A phenylalanine on a surface loop, ringed by hydrophobic binder side chains, was the most distinctive residue of this site. The target was a DUF2778 domain-containing protein from Burkholderiales, and its partner was an 82-residue minibinder. All structures and mutation effects here were computed, and none was measured.

Target sequence: MPWEYSQRSGQLRFNGENVATAYSGTGAGRNNPDMEAHSNVGPIPRGQYRIGFARDTATYGPHVMSLAPVGNTGRGRTAFLVHGDNTRHDAPQGCIILPRNARNSMSSSHDTTLNVVE

Starting binder: MEGKKMKEKADENGNMVLEITDEKGEVEIIRVSKNEAIKQKWISKLVQEIIIEDIDGTKYRIIFKENPKNPMEAEVLDIEKV

Structure prediction before any mutation:
């Protein structure tokens, strides 16, 4: 079973079980599926993503993974990541904001598929 | 090695790859076998060294400069098999 992220609830699941509560998007677009096509506001769009290898970053902090759109995913938006929270508590570029323990679980998993659903 | 760019993407089969494009537009694909970098070391503010492994077992040492505007792309400063 792949990883699953709900845009509306912010729930991250693995094998059907809740792992963590996350969020994506900012303002009116935060966790709002209706705004997924709105760059710099909406949440990560529905579709399938491949989870990239974890690495530390200067810009986004430790233990960051890229989310690469598979097929016709992303609504033309790019540069999606899983990373930790910031002082503004927002994710305007559509990254999934996830606590470190959940990021560790994701990177330790054998399953590199993430399905984003409403 | 100067002028090479690195891009993370999913391939046709949905596998995560690093696509390295040289100055002439020629592309090399590394099919990353691990979910975490084997080793990471900061060289300067935006520049780090990583070791990653292709699914064929080949390990690469990559020195790259992070693009703060597009985290899925980087400038490759050096790359070699190790």
């Amino acid at each position: 079973m792949p990883w699953e992220y709900s845009q509306r609830s912010g729930q991250l699941r693995f094998n059907g079980e809740n792992v963590a509560t996350a969020y994506s998007g900012t303002g009116a677009g935060r966790n709002n599926p209706d705004m997924e096509a709105h760059s710099n506001v909406g949440p990560i769009p529905r579709g399938q993503y491949r989870i990239g290898f974890a690495r530390d970053t200067a810009t986004y902090g430790p233990h960051v993974m890229s989310l690469a759109p598979v097929g016709n995913t992303g609504r033309g938006r790019t540069a999606f990541l899983v990373h930790g929270d910031n002082t503004r508590h927002d994710a305007p570029q559509g990254c999934i904001i996830l606590p470190r323990n959940a990021r560790n679980s994701m990177s330790s998993s054998h399953d590199t598929t993430l399905n984003v659903v409403e | 090695m100067e002028g090479k760019k690195m891009k993370e993407k999913a391939d046709e089969n949905g596998n995560m790859v690093l696509e390295i494009t040289d100055e002439k537009g020629e592309v090399e694909i590394i099919r990353v076998s691990k979910n975490e970098a084997i080793k990471q070391k900061w060289i300067s503010k935006l520049v780090q060294e990583i070791i990653i492994e292709d699914i064929d077992g080949t390990k690469y040492r990559i020195i790259f400069k992070e693009n703060p505007k597009n985290p899925m792309e980087a400038e490759v400063l050096d790359i070699e098999k190790v």

That phenylalanine, target Phe53, initially lay against binder Leu18, Val32, Ala37, Ile50 and Ile52. Further along the loop, target Ala54 made backbone hydrogen bonds with binder Asn35 and Ala37, and target Arg55 formed a salt bridge with binder Glu8. Binder Trp42 and Glu66 covered the target stretch from Asp56 to Thr59. Every mutation was made in the binder, on the current lead.

## Design 1: A10I/E66M

A10I/E66M scored far below the starting binder. Binder Ala10 had only grazed the target, whereas Glu66 had packed against target Thr57 and Ala58 and hydrogen-bonded to the Ala58 and Thr59 backbone and the Thr59 side chain. Methionine cannot replace a carboxylate's hydrogen bonds, a plausible cause, but no reliable complex was predicted.

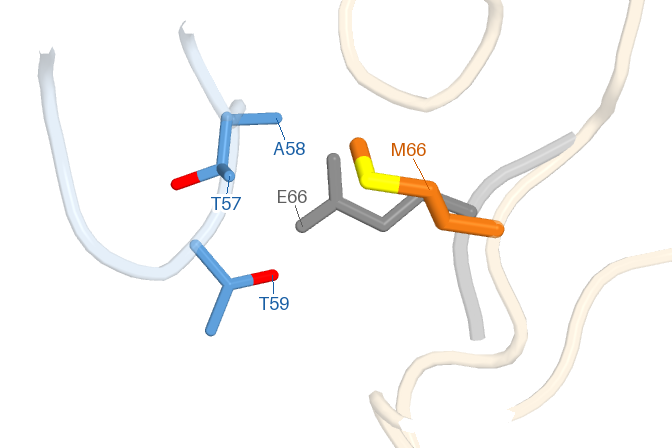
E66M laid onto the earlier pose near target Thr57, Ala58 and Thr59, with the old side chain gray, the new one orange and target residues blue. The close-ups each come from a single predicted structure, whose polar contacts are dashed; the text counts only contacts that most of the models share.

## Design 2: V32L/A37V

V32L/A37V was disfavored by the calculation. Both larger side chains still touched target Phe53, but binder position 37 lost its backbone hydrogen bond to target Ala54, and binder Leu18 and Ile52 came off Phe53. The added bulk may have crowded an already snug cluster.

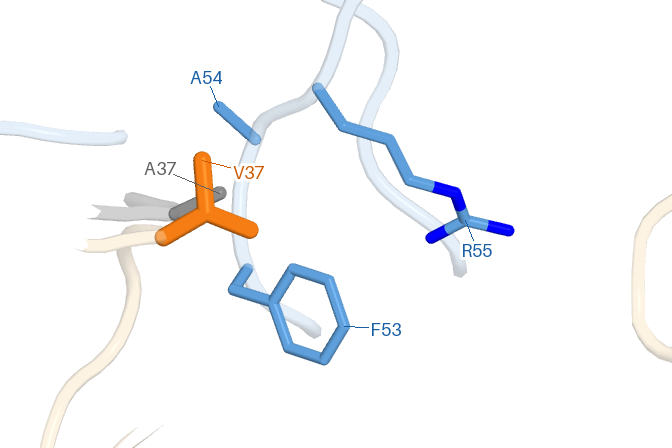
A37V beside target Phe53, Ala54 and Arg55.

## Design 3: E36Q/W42F/Q48L/I52L

E36Q/W42F/Q48L/I52L was expected to be a stronger binder and became the current lead. Binder Phe42 covered target Asp56, Thr57 and Ala58 as tryptophan had, so a smaller ring appeared sufficient. Leu48 exchanged a hydrogen bond to the target Asp56 backbone for packing against Arg55, whose long aliphatic stem can suit leucine. Binder Leu52 stayed on target Phe53, while Gln36 let go of target His63 and Ser107. No single mutation could be credited.

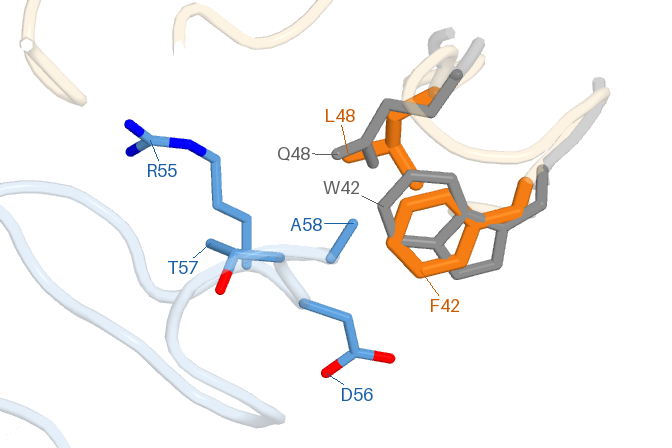
W42F and Q48L along target Arg55 through Ala58.

## Design 4: L52F/P71W

L52F/P71W scored below the current lead. Binder Phe52 lost the contact that leucine had with target Phe53. Trp71 kept proline's packing against target Tyr60 and Leu81 and added Arg55 and Thr57, but gave up a backbone hydrogen bond to Arg55. The extra packing apparently did not repay those losses.

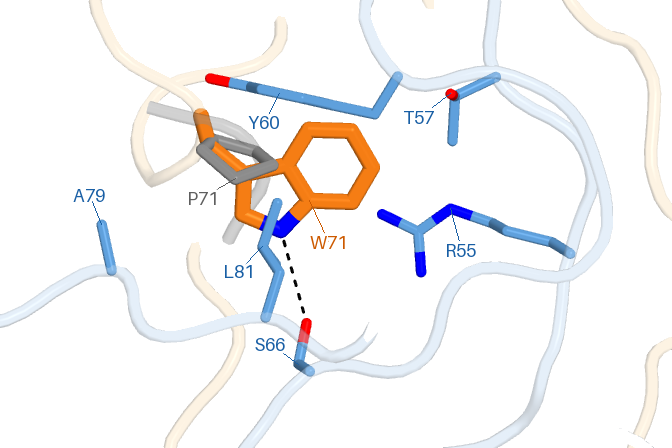
P71W among target Arg55, Thr57, Tyr60 and Leu81.

## Design 5: K9V/G14Y/P71L/M72V

The calculation strongly disfavored K9V/G14Y/P71L/M72V and could not place it with confidence. Binder Lys9 had been peripheral, but the Gly14 and Pro71 backbones had bonded to target Arg50 and Arg55, respectively, and Met72 had rested on target Ser66, Ala68 and Ala79. Replacing both a glycine and a proline may have disturbed the backbone shape behind those contacts.

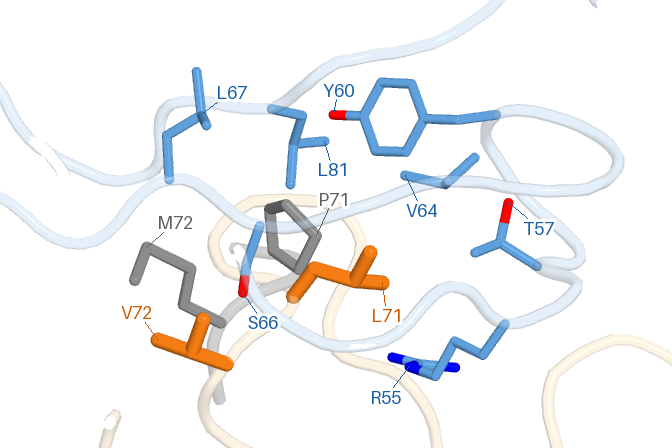
P71L and M72V laid onto the earlier pose, near target Arg55, Tyr60, Ser66 and Leu81.

## Design 6: F42Q/P71M

F42Q/P71M was expected to be a weaker binder. Where the binder's Phe42 ring had spanned target Asp56 to Ala58, glutamine only brushed Asp56. Met71 kept the backbone bond to target Arg55 and packed nearby, though no longer against Tyr60. Losing the ring was a reasonable suspect, although binder Leu18 also left target Phe53.

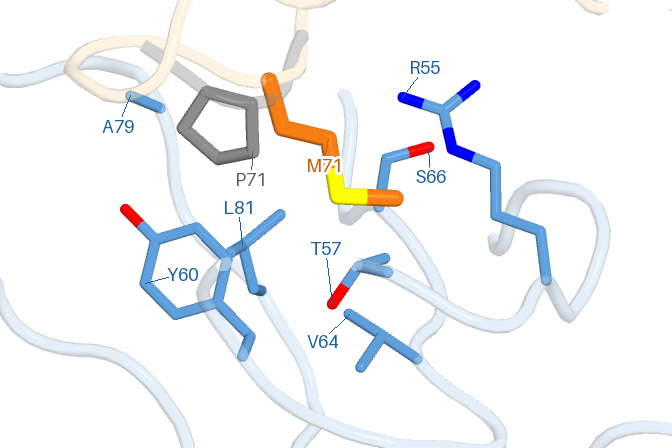
P71M with target Arg55, Thr57, Val64 and Leu81.

## Design 7: A10V/Q40N/L52Y/F64K

A10V/Q40N/L52Y/F64K scored below the current lead. In a shifted pose, binder Val10 gained packing against target Arg50, Gly52 and Ala68. However, Asn40, one methylene shorter than glutamine, lost the hydrogen bond to the target Asp56 backbone. Tyr52 failed to engage target Phe53, like the earlier aromatic there, and binder Lys64 made no lasting contact.

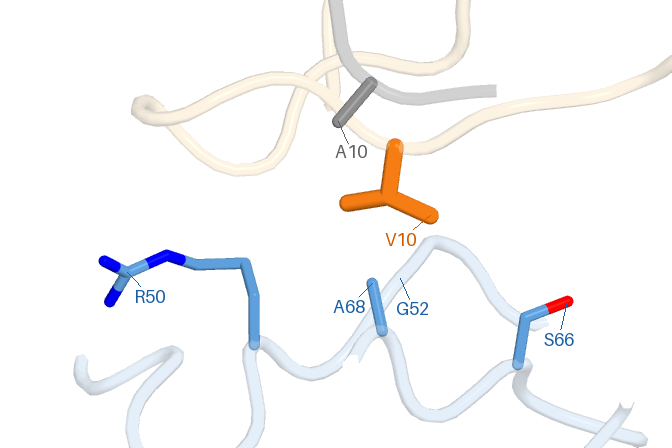
A10V near target Arg50, Gly52 and Ala68, with the old binder laid onto the new pose.

## Design 8: L18R/V32A/K34S/E66D

L18R/V32A/K34S/E66D was expected to be a much weaker binder. Binder Arg18 and Ala32 still met target Phe53 and Ser34 skimmed it, but Ile50 and Leu52 withdrew. Asp66 lost its bonds to target Thr59 and paired with Arg55, while binder Glu8 lost that salt bridge. Both the thinner hydrophobic cluster and the rearranged polar contacts could have contributed.

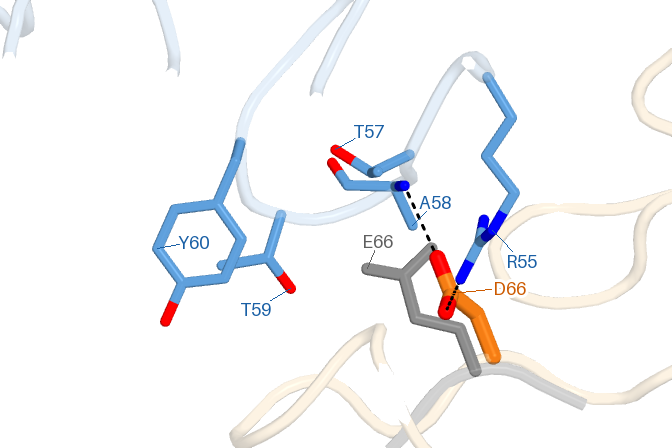
E66D with target Arg55, Ala58 and Thr59.

## Design 9: E2K/L52I

E2K/L52I scored far below the current lead. Binder position 2 had no stable target contact with either charge. Ile52 and Leu18 lost target Phe53, and binder Glu66 lost part of its hold on target Ala58 and Thr59. The contacts did not explain why these mutations had such broad effects.

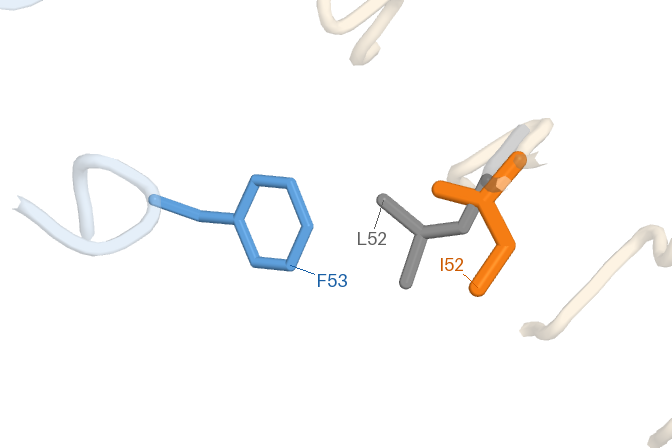
L52I and target Phe53, with the old binder laid onto the new pose.

## Design 10: K45R/A74P

K45R/A74P was favored by the calculation and was carried forward. Binder Arg45, like lysine, only grazed target Ala58, and Pro74 just reached target Arg55, so direct contacts explained little. The pose shifted: binder Glu8 bonded to the target Phe53 backbone and Met16 packed against that residue, while contacts with target Arg50 were lost. Proline may have helped indirectly by stiffening its loop.

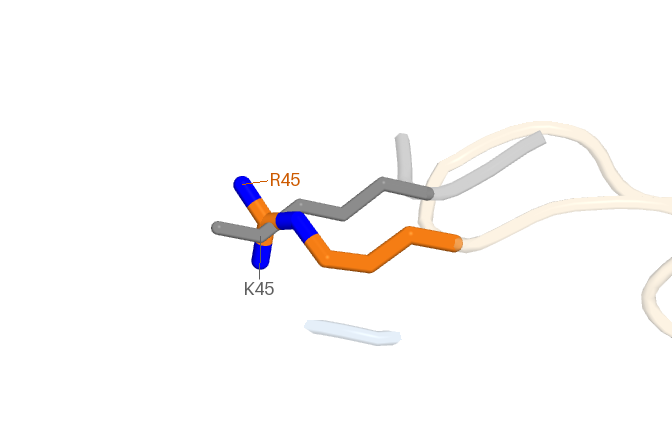
K45R, with no target residue close enough to draw.

## Design 11: N35D/Q36S/A37T/F42H

N35D/Q36S/A37T/F42H was heavily disfavored against the new lead. Binder residues 35 to 37 had engaged target Phe53, Ala54, His63 and Ser107, and all three disengaged as the pose moved. Binder His42 hydrogen-bonded to the target Asp56 backbone but lacked phenylalanine's broad packing. Either region's losses could have driven the drop.

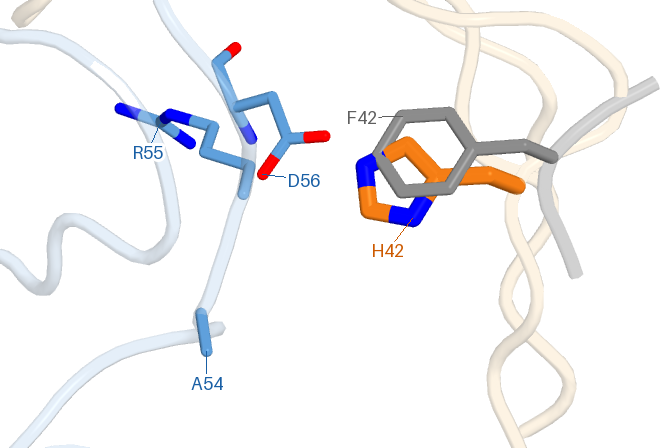
F42H near target Ala54, Arg55 and Asp56, with the old binder laid onto the new pose.

## Design 12: E8D/A37D/L48M/L52M

E8D/A37D/L48M/L52M scored far below the current lead. Binder Asp8 preserved the salt bridge to target Arg55, and Met48 moved from target Asp56 to Arg55. In the shifted complex, Asp37 turned from target Phe53 to His110, binder Met52 and Val32 lost Phe53, and Asn35 lost its backbone pairing with target Ala54. A charge beside the hydrophobic cluster may have been poorly tolerated.

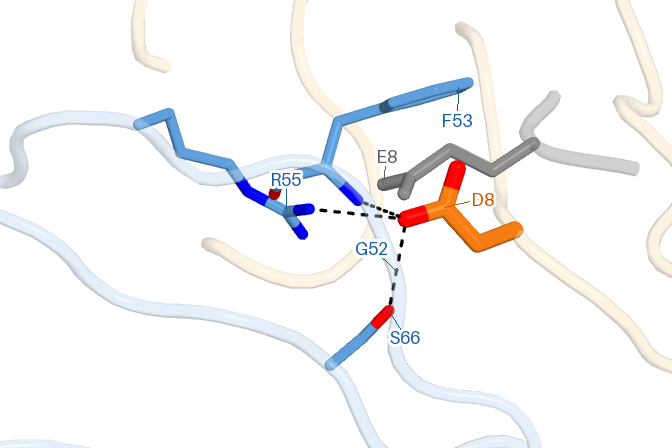
E8D with target Gly52, Phe53, Arg55 and Ser66.

## Design 13: N35H/L46F

N35H/L46F scored about level with the current lead and was not kept. Binder His35 retained the bond to target Ala54, which runs through the backbone, and added packing against target His110. Phe46 settled onto target Ala58, which leucine had only brushed. These added contacts brought no evident benefit.

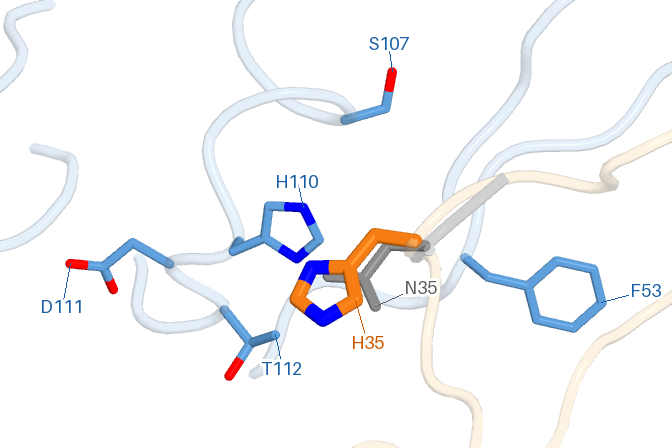
N35H near target Phe53, Ser107 and His110.

## Design 14: M16D/L52I

M16D/L52I scored above the current lead and replaced it. Binder Asp16 stayed against target Gly52 and traded methionine's packing on Phe53 for a hydrogen bond to its backbone, a natural role for a short carboxylate. Ile52 touched Phe53 this time, and binder Gly14 regained its bond to target Arg50. Since L52I had also appeared in a poor design, Asp16 seemed the likelier contributor, though it was never tested alone.

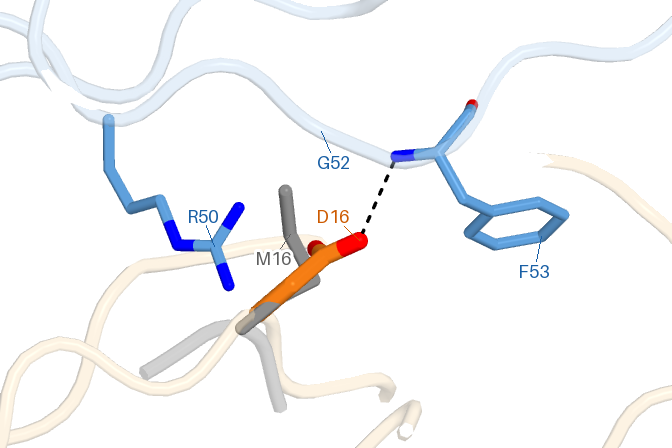
M16D by target Arg50, Gly52 and Phe53, with the old binder laid onto the new pose.

## Design 15: F42H/E66T

F42H/E66T was expected to be a far weaker binder, and its position on the target was uncertain. Binder Phe42 and Glu66 had both covered target Thr57 and Ala58. A more polar ring and a shorter, neutral side chain plausibly undermined the same stretch of interface together.

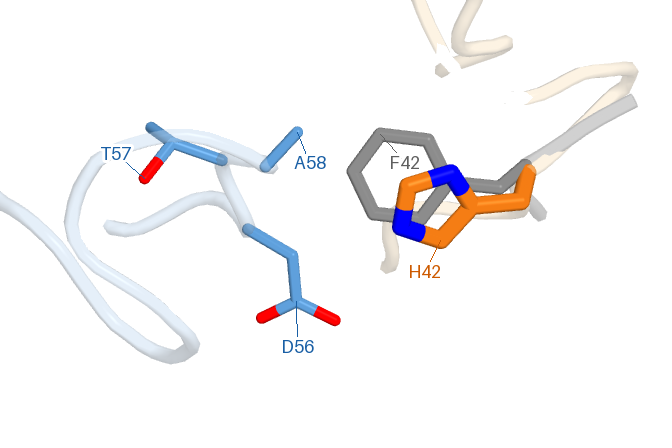
F42H laid onto the earlier pose beside target Asp56, Thr57 and Ala58.

## Design 16: L18A/E66A

L18A/E66A was strongly disfavored. Binder Ala18 no longer reached target Phe53, and Ala66 left target Thr57 to Thr59 for Val19 in a different binding arrangement. Trimming both side chains probably left too little to hold the original orientation.

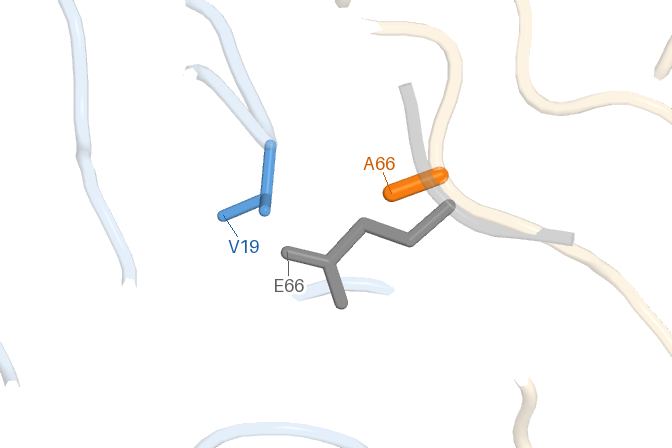
E66A and target Val19, with the old binder laid onto the new pose.

## Design 17: E8R/A37L

E8R/A37L scored far below the current lead and yielded no trustworthy complex. Binder Glu8 had bonded to target Arg55 and Ser66, so arginine would have brought like charges together. Leucine might also have obstructed the close backbone pairing of binder Ala37 with target Ala54.

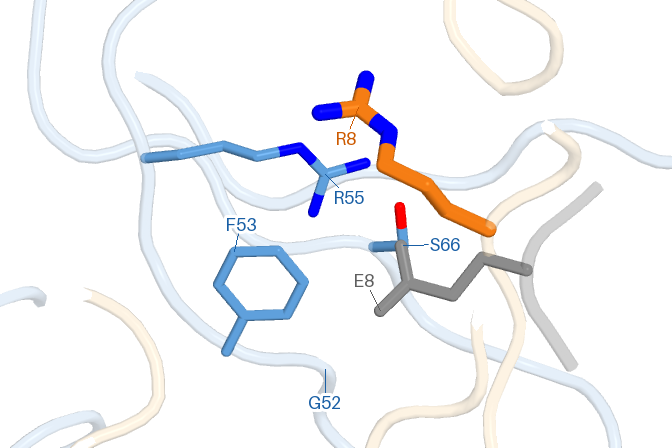
E8R laid onto the earlier pose near target Phe53, Arg55 and Ser66.

## Design 18: D16E/E66D

D16E/E66D was expected to be a much weaker binder. Binder Glu16 kept the bond to the target Phe53 backbone and gained a salt bridge with Arg50. Asp66 kept its hydrogen bonds but lost packing against target Thr57, and binder Pro71 left target Thr57 and Thr59. These modest changes did not fully account for so large a drop.

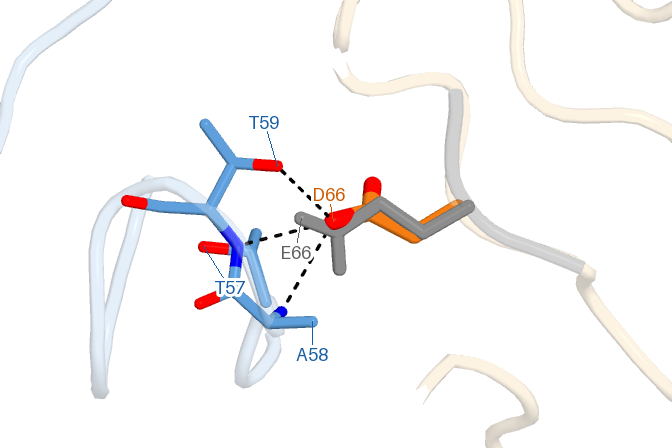
E66D with target Thr57, Ala58 and Thr59.

## Design 19: M6F/D16E

The calculation heavily disfavored M6F/D16E. Binder Phe6 packed against target Arg55, which methionine had hardly reached, and Glu16 still bonded to the target Phe53 backbone. Elsewhere, binder Gly14 and Asn35 lost their backbone bonds to target Arg50 and Ala54. The larger side chains may have held the partners slightly apart.

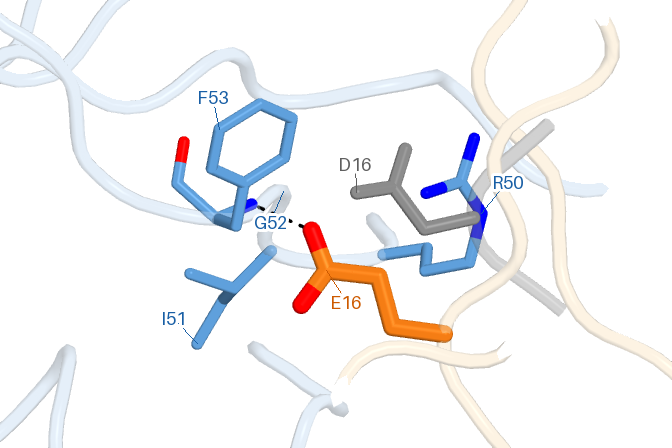
D16E along target Arg50 through Phe53.

## The resulting binder

Design 14 was the best overall. It scored far above the start, with a confidently predicted interface, and carried M16D/E36Q/W42F/K45R/Q48L/A74P. Position 52 had returned to isoleucine.

Final binder: MEGKKMKEKADENGNDVLEITDEKGEVEIIRVSKNQAIKQKFISRLVLEIIIEDIDGTKYRIIFKENPKNPMEPEVLDIEKV

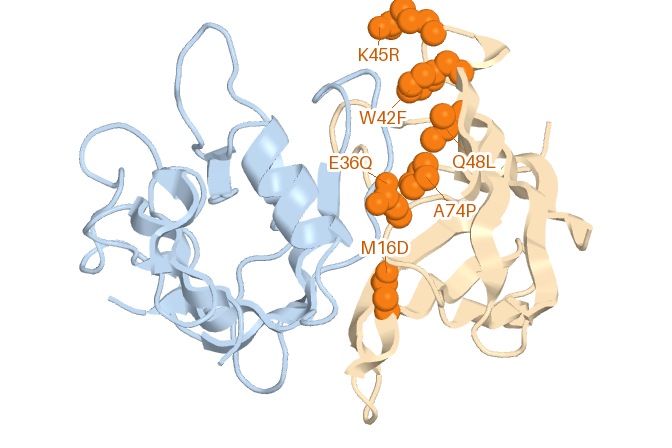
The final complex, with the target pale blue, the binder pale orange and side chains that differ from the start as orange spheres.

The predictions favored a binder that followed the target loop from Gly52 to Tyr60, covering its side chains while hydrogen-bonding to its backbone. Mutations always came in groups, so each positional preference was an inference.

Around target Phe53, they favored aliphatic residues on the binder: Leu18, Val32, Ile50 and isoleucine or leucine at 52. Aromatics at 52 lost the contact. Backbone pairing with target Ala54 tolerated asparagine or histidine at binder 35, but every design that enlarged Ala37 scored lower. Target Asp56 to Ala58 was best covered by a hydrophobic aromatic at binder 42, with Gln40 alongside. Binder Pro71 and Met72 completed the packing toward target Tyr60 and Leu81.

The favored acidic residues on the binder were Glu8 for target Arg55 and Ser66, Asp16 for the target Phe53 backbone, and Glu66 for target Thr57 to Thr59. Every design that replaced one of these scored far lower, even with an aspartate-glutamate swap, suggesting that length mattered along with charge. The predictions also argued against replacing Pro71, making position 42 polar, or adding bulk at the cost of backbone hydrogen bonds.